# Changing a minibinder against a Lactobacillaceae GDSL-like lipase

The target is a lipase acylhydrolase with a GDSL-like motif, from Lactobacillaceae.

Target sequence: MAKIILFGDSILGGFTDGQMTNKVTNQLRQAFPTDKIINNSMAGATTEQALANVNKRVIREHPTVVVVNFGVNDAGLALAMSAGRYNNNLNMLVEKIGAKKVILISPSFTNWRVDRDQSWTRILQFELVTEHVAKHYQLPFLDLAALMQQQQNPLTLLQSDGVHLNNQGIKLLVDHLIPLIRTKLTTKE

Starting binder: MLIFTIIKEFFRKMYELFDDLVEEYGGSDDDSDDDGMEDFIDFLSRMMDASEDDIEEALDEEEEEQ

Predicted structure:
């Protein structure tokens, strides 16, 4: 029996109709019925909040696997966090958690014409930084922004706010996350 | 979207070239392992931000043709 921690923001938290939900967690529990799945994601969190909370929400739980997903809030224009600072924050998170435990997910695709704070240029840059961190530490990596853009119509994966995933988007995320977790649980190390 | 693909390949190539330069020529000598890459990422970010309006206009045209 493994302990799997989901550590992210509202995207990984399944945020729907103004609140965090169990939509992501419950689908993963169906795929891993003998494992313990805890979603310790924080609505609106950046990697700054992640660093401030990683001891309490991840390390003290003694997890087998940690799924890390941030970036949508870090990329916000109003916040103006630099891409280099985001890179450093991710490196620090991976080091604190331990790279062997980490599965990394990029920021999600957002509809920049609906939510101008999550601009396409910022989301794209933060996606590429996340990929770079994953390559540096040789992490299992889900490029969620790219996965969504590869669909016939990426906008059908988003709620009307242009940011949060609807049920189809959550299913897409979970379906592609499952094999990464399964491989992590079965890899000898 | 084709424009996103082109931009992504450019950034990936730039990160790769910077990694190769640091490995070959040493970069920062005081073993601060974040200084060179952080600054390079921020440099590319500023270049991209300066081009945002032109690229967004091209994205709009690409969408209308599809």
């Amino acid at each position: 029996m493994a302990k799997i921690i989901l550590f992210g923001d509202s995207i990984l938290g399944g945020f729907t109709d103004g609140q965090m939900t169990n939509k992501v967690t419950n689908q993963l529990r169906q795929a891993f019925p003998t494992d313990k799945i805890i979603n310790n994601s924080m609505a609106g969190a950046t990697t700054e909040q992640a660093l401030a909370n990683v001891n309490k929400r991840v390390i003290r739980e003694h997890p087998t696997v940690v799924v890390v997903n941030f970036g949508v809030n870090d990329a916000g224009l109003a916040l103006a966090m630099s891409a280099g600072r985001y890179n450093n924050n991710l490196n620090m998170l991976v080091e604190k958690i331990g790279a062997k435990k980490v599965i990394l997910i990029s920021p999600s695709f957002t509809n920049w014409r609906v939510d101008r704070d999550q601009s396409w240029t910022r989301i794209l840059q933060f996606e590429l930084v996340t990929e770079h961190v994953a390559k540096h530490y040789q992490l299992p990596f889900l490029d969620l922004a790219a996965l969504m853009q590869q669909q016939q119509n990426p906008l059908t994966l988003l709620q009307s706010d242009g940011v949060h995933l609807n049920n189809q988007g959550i299913k897409l995320l979970v379906d592609h996350l499952i094999p990464l977790i399964r491989t992590k649980l079965t890899t000898k190390e | 979207m084709l424009i996103f693909t082109i931009i992504k390949e450019f950034f990936r190539k730039m990160y790769e070239l910077f990694d190769d330069l640091v490995e070959e020529y040493g970069g920062s000598d005081d073993d601060s392992d974040d200084d060179g890459m952080e600054d390079f990422i921020d440099f590319l970010s500023r270049m991209m931000d300066a081009s945002e309006d032109d690229i967004e206009e091209a994205l709009d045209e690409e969408e209308e043709e599809q």

All structures and outcomes here are computed predictions, and none has been tested experimentally.

## D34->R, D42->N, M48->L and L59->I

How does this mutant compare with the starting binder?

Result: Computed binding goes up, and the mutant becomes the current lead. All four changes lie on the binder's second helix. R34 reaches target N88, where aspartate had no steady contact. N42 keeps the hydrogen bonds to target S82 and the G84 backbone, so these need no negative charge. L48 stays against target Q125 but leaves W120, and I59 trades packing on target W120 for a brush with R113. No single change can take the credit.

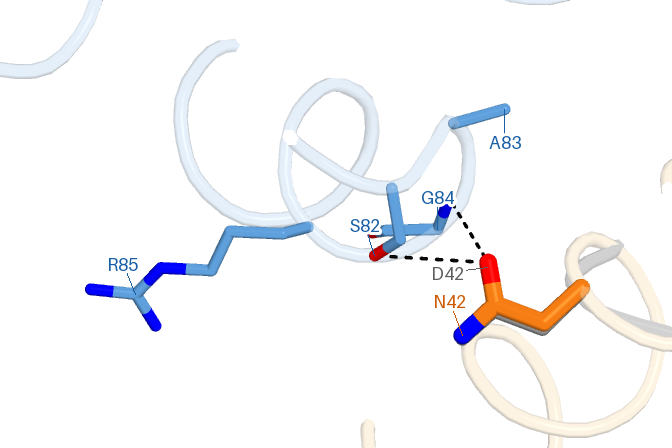
D42->N beside target S82, G84 and R85, with the old side chain gray, the new one orange and target residues blue. The close-ups each come from a single predicted structure, whose polar contacts are dashed; a bond that most other predictions lack is treated as absent in the text.

## D19->T, M37->Q, E38->D and E52->K

What do these four polar replacements do?

Result: They are expected to hurt, and the lead stays. On the first helix, T19 loses aspartate's hydrogen bond to target H132, while Q37 on the second replaces packing on that histidine with a hydrogen bond. The shorter D38 bonds to target N87 instead of N88, and K52 adds a bond to target S119. Binder I7, R34 and I41 each lose some packing, which may outweigh the new bonds.

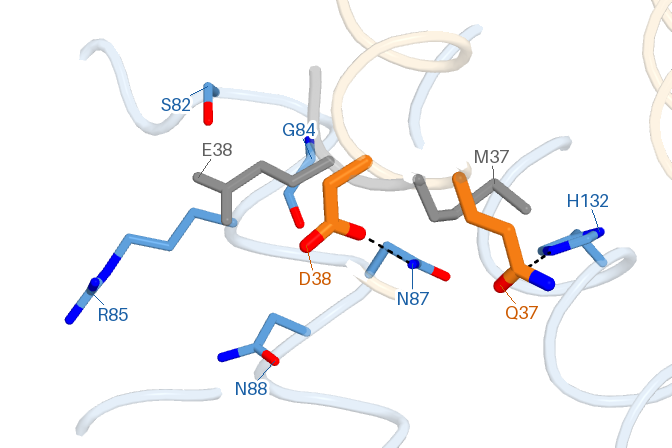
E38->D and M37->Q near target G84, N87, N88 and H132.

## R34->N and E64->R

How do changes at opposite ends of the second helix fare?

Result: The mutant ranks better and takes over as the current lead. Arginine at binder position 34 rested on target N88, whereas asparagine only grazes N88 and N91. Position 64 has no steady target contact before or after, so the contacts do not explain the gain.

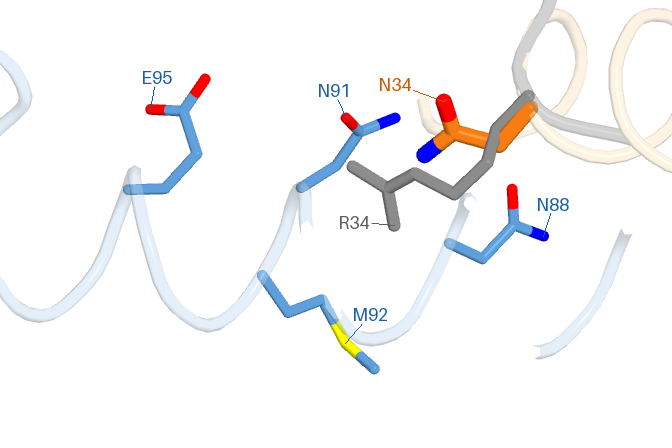
R34->N beside target N88, N91 and M92.

## M37->E, S45->Q and E52->A

What follows from these three changes along the second helix?

Result: Computed binding rises, and all three are carried forward. Where methionine leaned on target H132, E37 hydrogen-bonds to both H132 and N87. Q45 gives up serine's bond to target Q125, but its longer side chain bonds to the target's T121 backbone and lies against R122 and Q125. The small A52 largely withdraws from target W120 and T121.

Nearby, binder L48 gains packing on target W120, and the binder's L44 backbone bonds to target Q125, which binder D49 releases. Polar groups with enough reach and better seating of the leucine may both contribute.

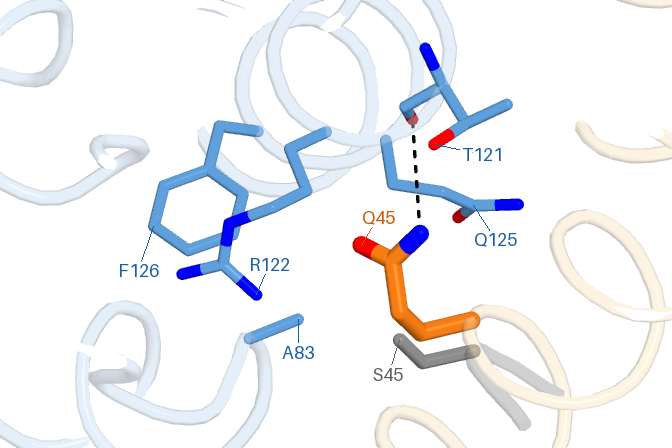
S45->Q among target T121, R122, Q125 and F126.

## K8->N, Q45->T, D49->S and I55->K

What happens when both helices change together?

Result: The mutant ranks far worse and is dropped. It has no reliable pose, so only the old contacts offer clues. Binder K8 formed a salt bridge with target E127 and a hydrogen bond to Q149, binder Q45 and D49 bonded to target T121, and binder I55 lay on target W120. Three shorter side chains may fall short of their partners, while K55 puts a charge at a hydrophobic contact.

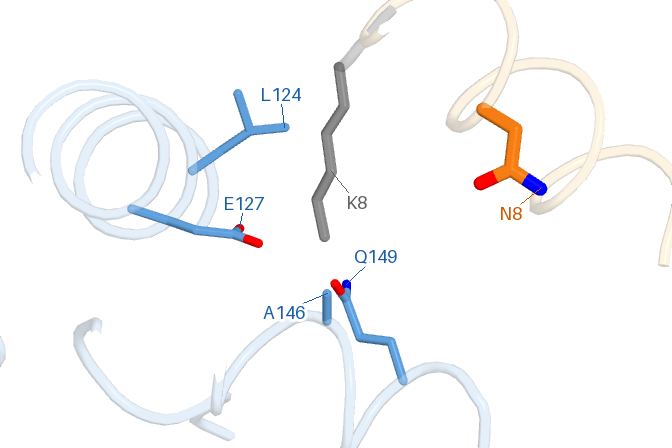
K8->N, overlaid on the earlier design's pose, near target L124, E127 and Q149.

## F11->L, Y25->E and D49->E

What is the effect of replacing two aromatics and lengthening an aspartate?

Result: Computed binding goes down, so the lead is kept. Binder L11 still packs on target L128, as phenylalanine did, and adds L124. E49 exchanges a hydrogen bond to target T121 for a salt bridge with R122, and position 25 stays out of steady contact. Binder K8, Y15 and L48 lose some packing. The removed rings may help organize the binder, but the cause is unresolved.

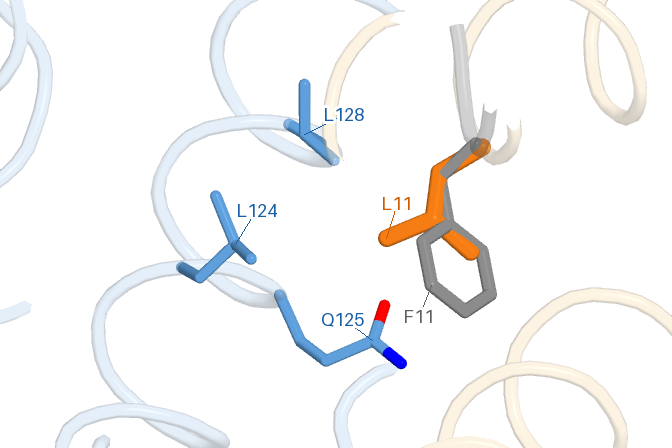
F11->L facing target L124, Q125 and L128.

## D35->S and D49->E

How does D49->E do with a different partner?

Result: The ranking is about the same, and neither change is kept. Binder position 35 has no steady target contact in either form. E49 loses the bond to target T121 and only skims T121 and R122. Binder R12 gains a salt bridge with target D143, while Y15, L44 and L48 lose contacts, so the effects may cancel.

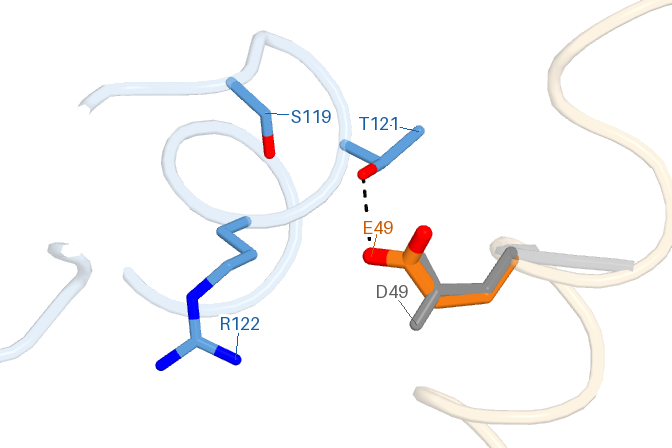
D49->E near target S119, T121 and R122.

## N34->R and D49->E

What if D49->E accompanies a return to arginine at position 34?

Result: Computed binding holds roughly steady, and the lead stays. Binder R34 grazes target N88 much as asparagine does, and E49 forms the salt bridge with target R122 without a net gain. Since D49->E appears in two neutral mutants, the earlier decline more likely comes from F11->L or Y25->E.

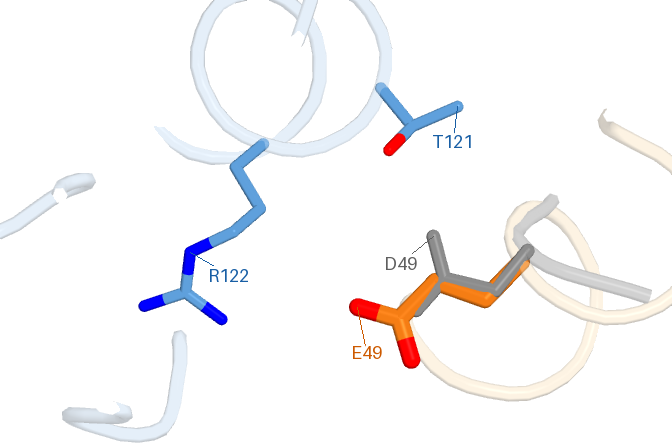
D49->E beside target T121 and R122.

## L48->I and E63->Q

How do two chemically modest changes fare?

Result: They are expected to hurt badly and are set aside. Binder L48 nestles among target W120, T121, L124 and Q125. Isoleucine, which branches closer to the backbone, keeps only T121 and Q125. Neutral Q63 loses the salt bridge with R113 in a target loop. Either the shape or the charge could be responsible.

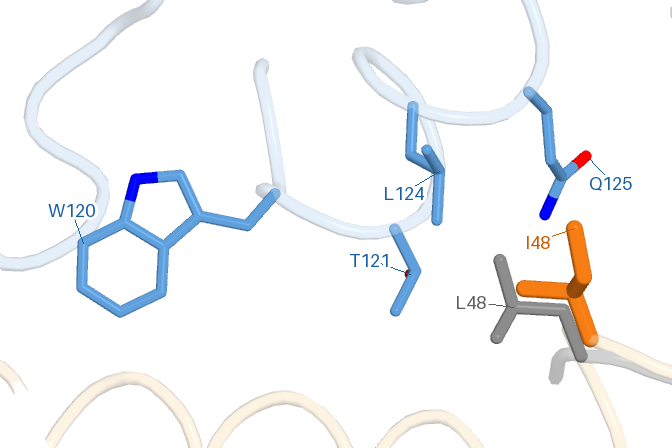
L48->I among target W120, T121, L124 and Q125.

## F11->W, Q45->M and E56->M

What do three hydrophobic replacements bring?

Result: Computed binding drops sharply, leaving the lead in place. Despite its larger ring, binder W11 hardly meets target L128. M45 lies against target A83 and Q125, but lacks the amide that bonded to the T121 backbone. M56 adds packing on target W112 to its contact with W120, while binder K8 and L44 lose hydrogen bonds. The added hydrophobic surface does not appear to make up for these losses.

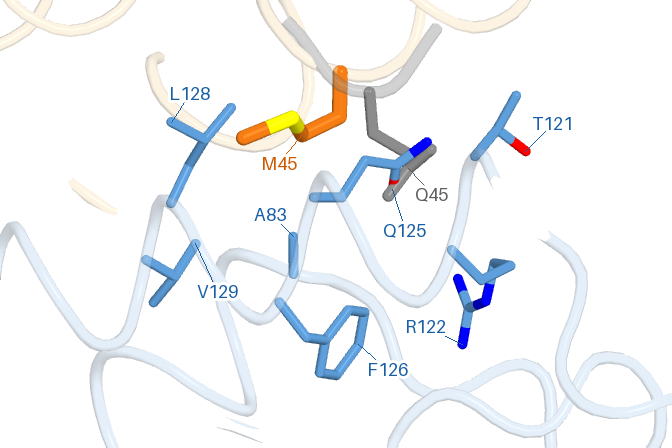
Q45->M near target A83, T121, R122 and Q125.

## E37->Y, Q45->R and E56->D

How does the second helix respond to this trio?

Result: The mutant ranks much worse, has no dependable pose and is discarded. Tyrosine removes the carboxylate that bonded to target N87 and H132. Binder R45 would bring a positive charge close to target R122, and the shorter D56 may not reach target W120. These explanations are inferred from the lead's structure.

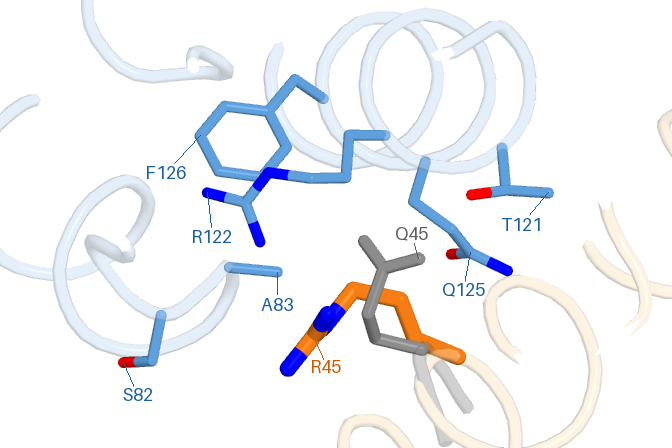
Q45->R, overlaid on the earlier design's pose, near target T121, R122 and Q125.

## K8->P, I41->T, N42->V and E63->R

What comes of these four changes?

Result: Computed binding falls steeply, with no trustworthy pose, and the lead remains. P8 removes the salt bridge to target E127 and may distort the first helix. T41 is smaller and more polar than the isoleucine covering target A83, G84 and N87. V42 cannot make asparagine's bonds to target S82 and G84, and R63 reverses the charge facing target R113. Any of these could contribute.

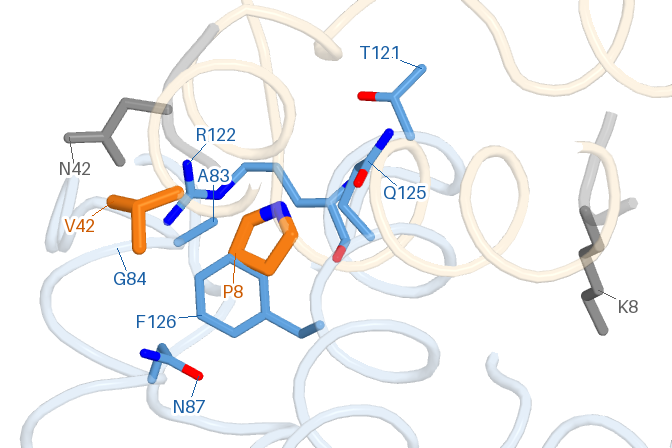
K8->P and N42->V, overlaid on the earlier design's pose, with target A83, G84, N87 and Q125.

## Q45->E and M47->V

What happens with an acid at position 45 and a valine nearby?

Result: This pair is expected to hurt greatly and is not kept. Binder E45 forms a salt bridge with target R122 and bonds to the A83 backbone, but loses glutamine's bond to the T121 backbone. Binder D49 also releases target T121, and binder L48 leaves target L124. Position 47 has no steady target contact, though valine is a poorer helix former than methionine and may share the blame.

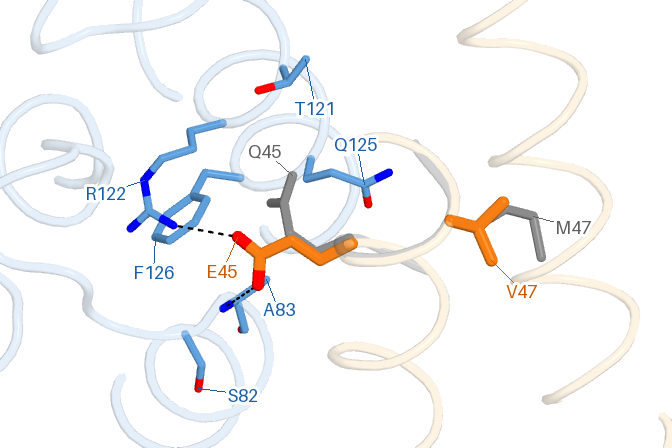
Q45->E and M47->V with target A83, T121, R122 and Q125.

## I41->M and E63->R

How does E63->R fare alongside a methionine?

Result: The mutant ranks worse, so the lead holds. Binder M41 keeps isoleucine's packing and extends it to target V129 and H132, and binder F4 gains contact with target Q149. R63, however, replaces the salt bridge to target R113 with a close pair of positive charges. That repulsion is the likelier cause, though it is not tested alone.

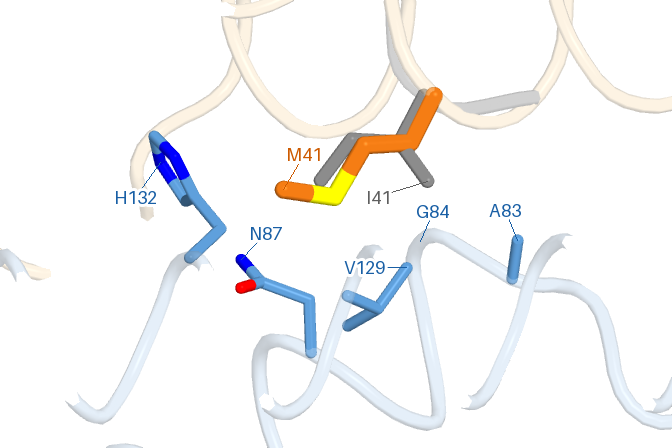
I41->M among target A83, G84, N87, V129 and H132.

## R12->P, I41->V and A52->L

What do proline, valine and leucine do at these sites?

Result: Computed binding is far lower, no pose can be trusted, and the mutant is dropped. P12 removes the salt bridge to target E131 and may kink the first helix. V41 offers less surface to target A83, G84 and N87, while L52 could crowd target W120 and T121.

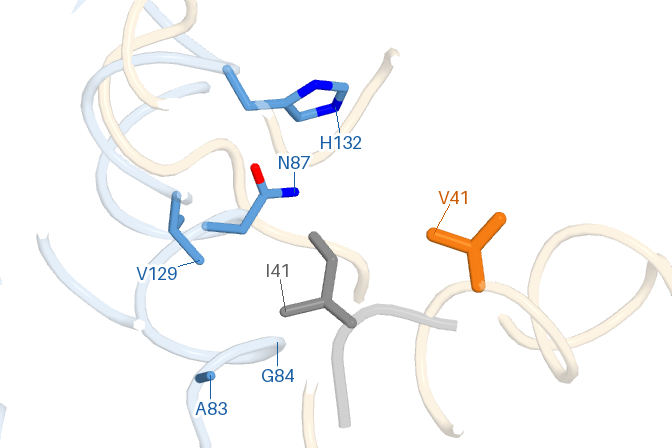
I41->V, overlaid on the earlier design's pose, near target A83, G84 and N87.

## K8->I, E38->V and I55->V

How do three branched hydrophobic residues fare?

Result: The ranking is far worse, and the lead is unchanged. Binder I8 packs on target W120 and L124 but cannot make lysine's bonds to E127 and Q149. V38 touches target N87 and loses the bond to N88, while V55 stays on target W120. The binder shifts, with its F11 leaving target L128 and its R12 switching from target E131 to E127. The lost polar contacts may be what held it in register.

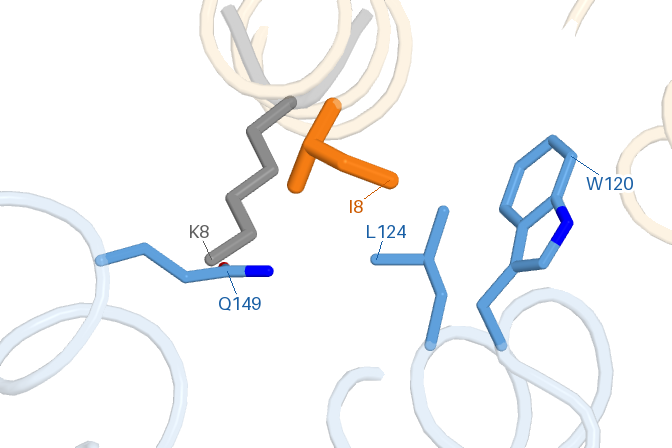
K8->I near target W120, L124 and Q149, with the old binder overlaid on the new pose.

## The final design

The best design is the mutant made with M37->E, S45->Q and E52->A. Relative to the start, it also carries D34->N, D42->N, M48->L, L59->I and E64->R. It ranks far better than the starting binder, and its predicted interface is confident.

Final sequence: MLIFTIIKEFFRKMYELFDDLVEEYGGSDDDSDNDGEEDFINFLQRMLDASADDIEEAIDEEEREQ

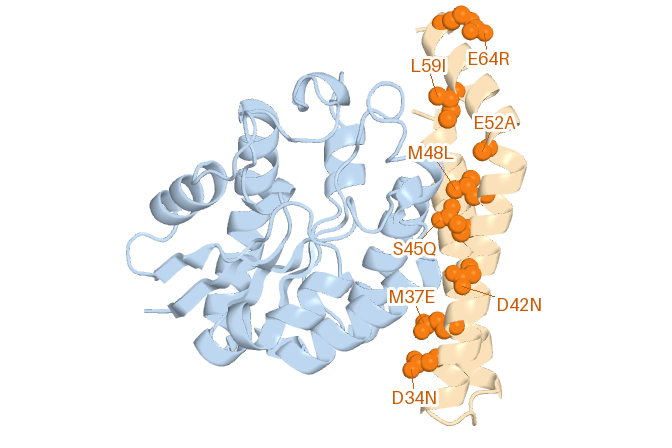
The final complex, with the target pale blue, the binder pale orange and side chains that differ from the start as orange spheres.

## What this target wants from a binder

The predictions favor hydrophobic side chains of matching shape over target W112, W120, L124 and L128, supplied by binder F4, I7, F11, Y15, L48, I55 and I59. Binder I41 covers target A83, G84 and N87.

Around this packing, they favor polar groups with suitable reach: binder E37 for target N87 and H132, E38 for target N88, N42 for target S82 and G84, and Q45 for the target's T121 backbone. Charges are complementary, with binder K8 and R12 facing target E127 and E131, and binder D60 and E63 facing target R113. Binder positions 34, 35 and 49 appear more tolerant.

The predictions argue against prolines in the first helix, isoleucine at binder position 48, losing the acid at 63, and replacing the lead's K8 or Q45. Every mutant combines several changes, so these preferences remain inferences.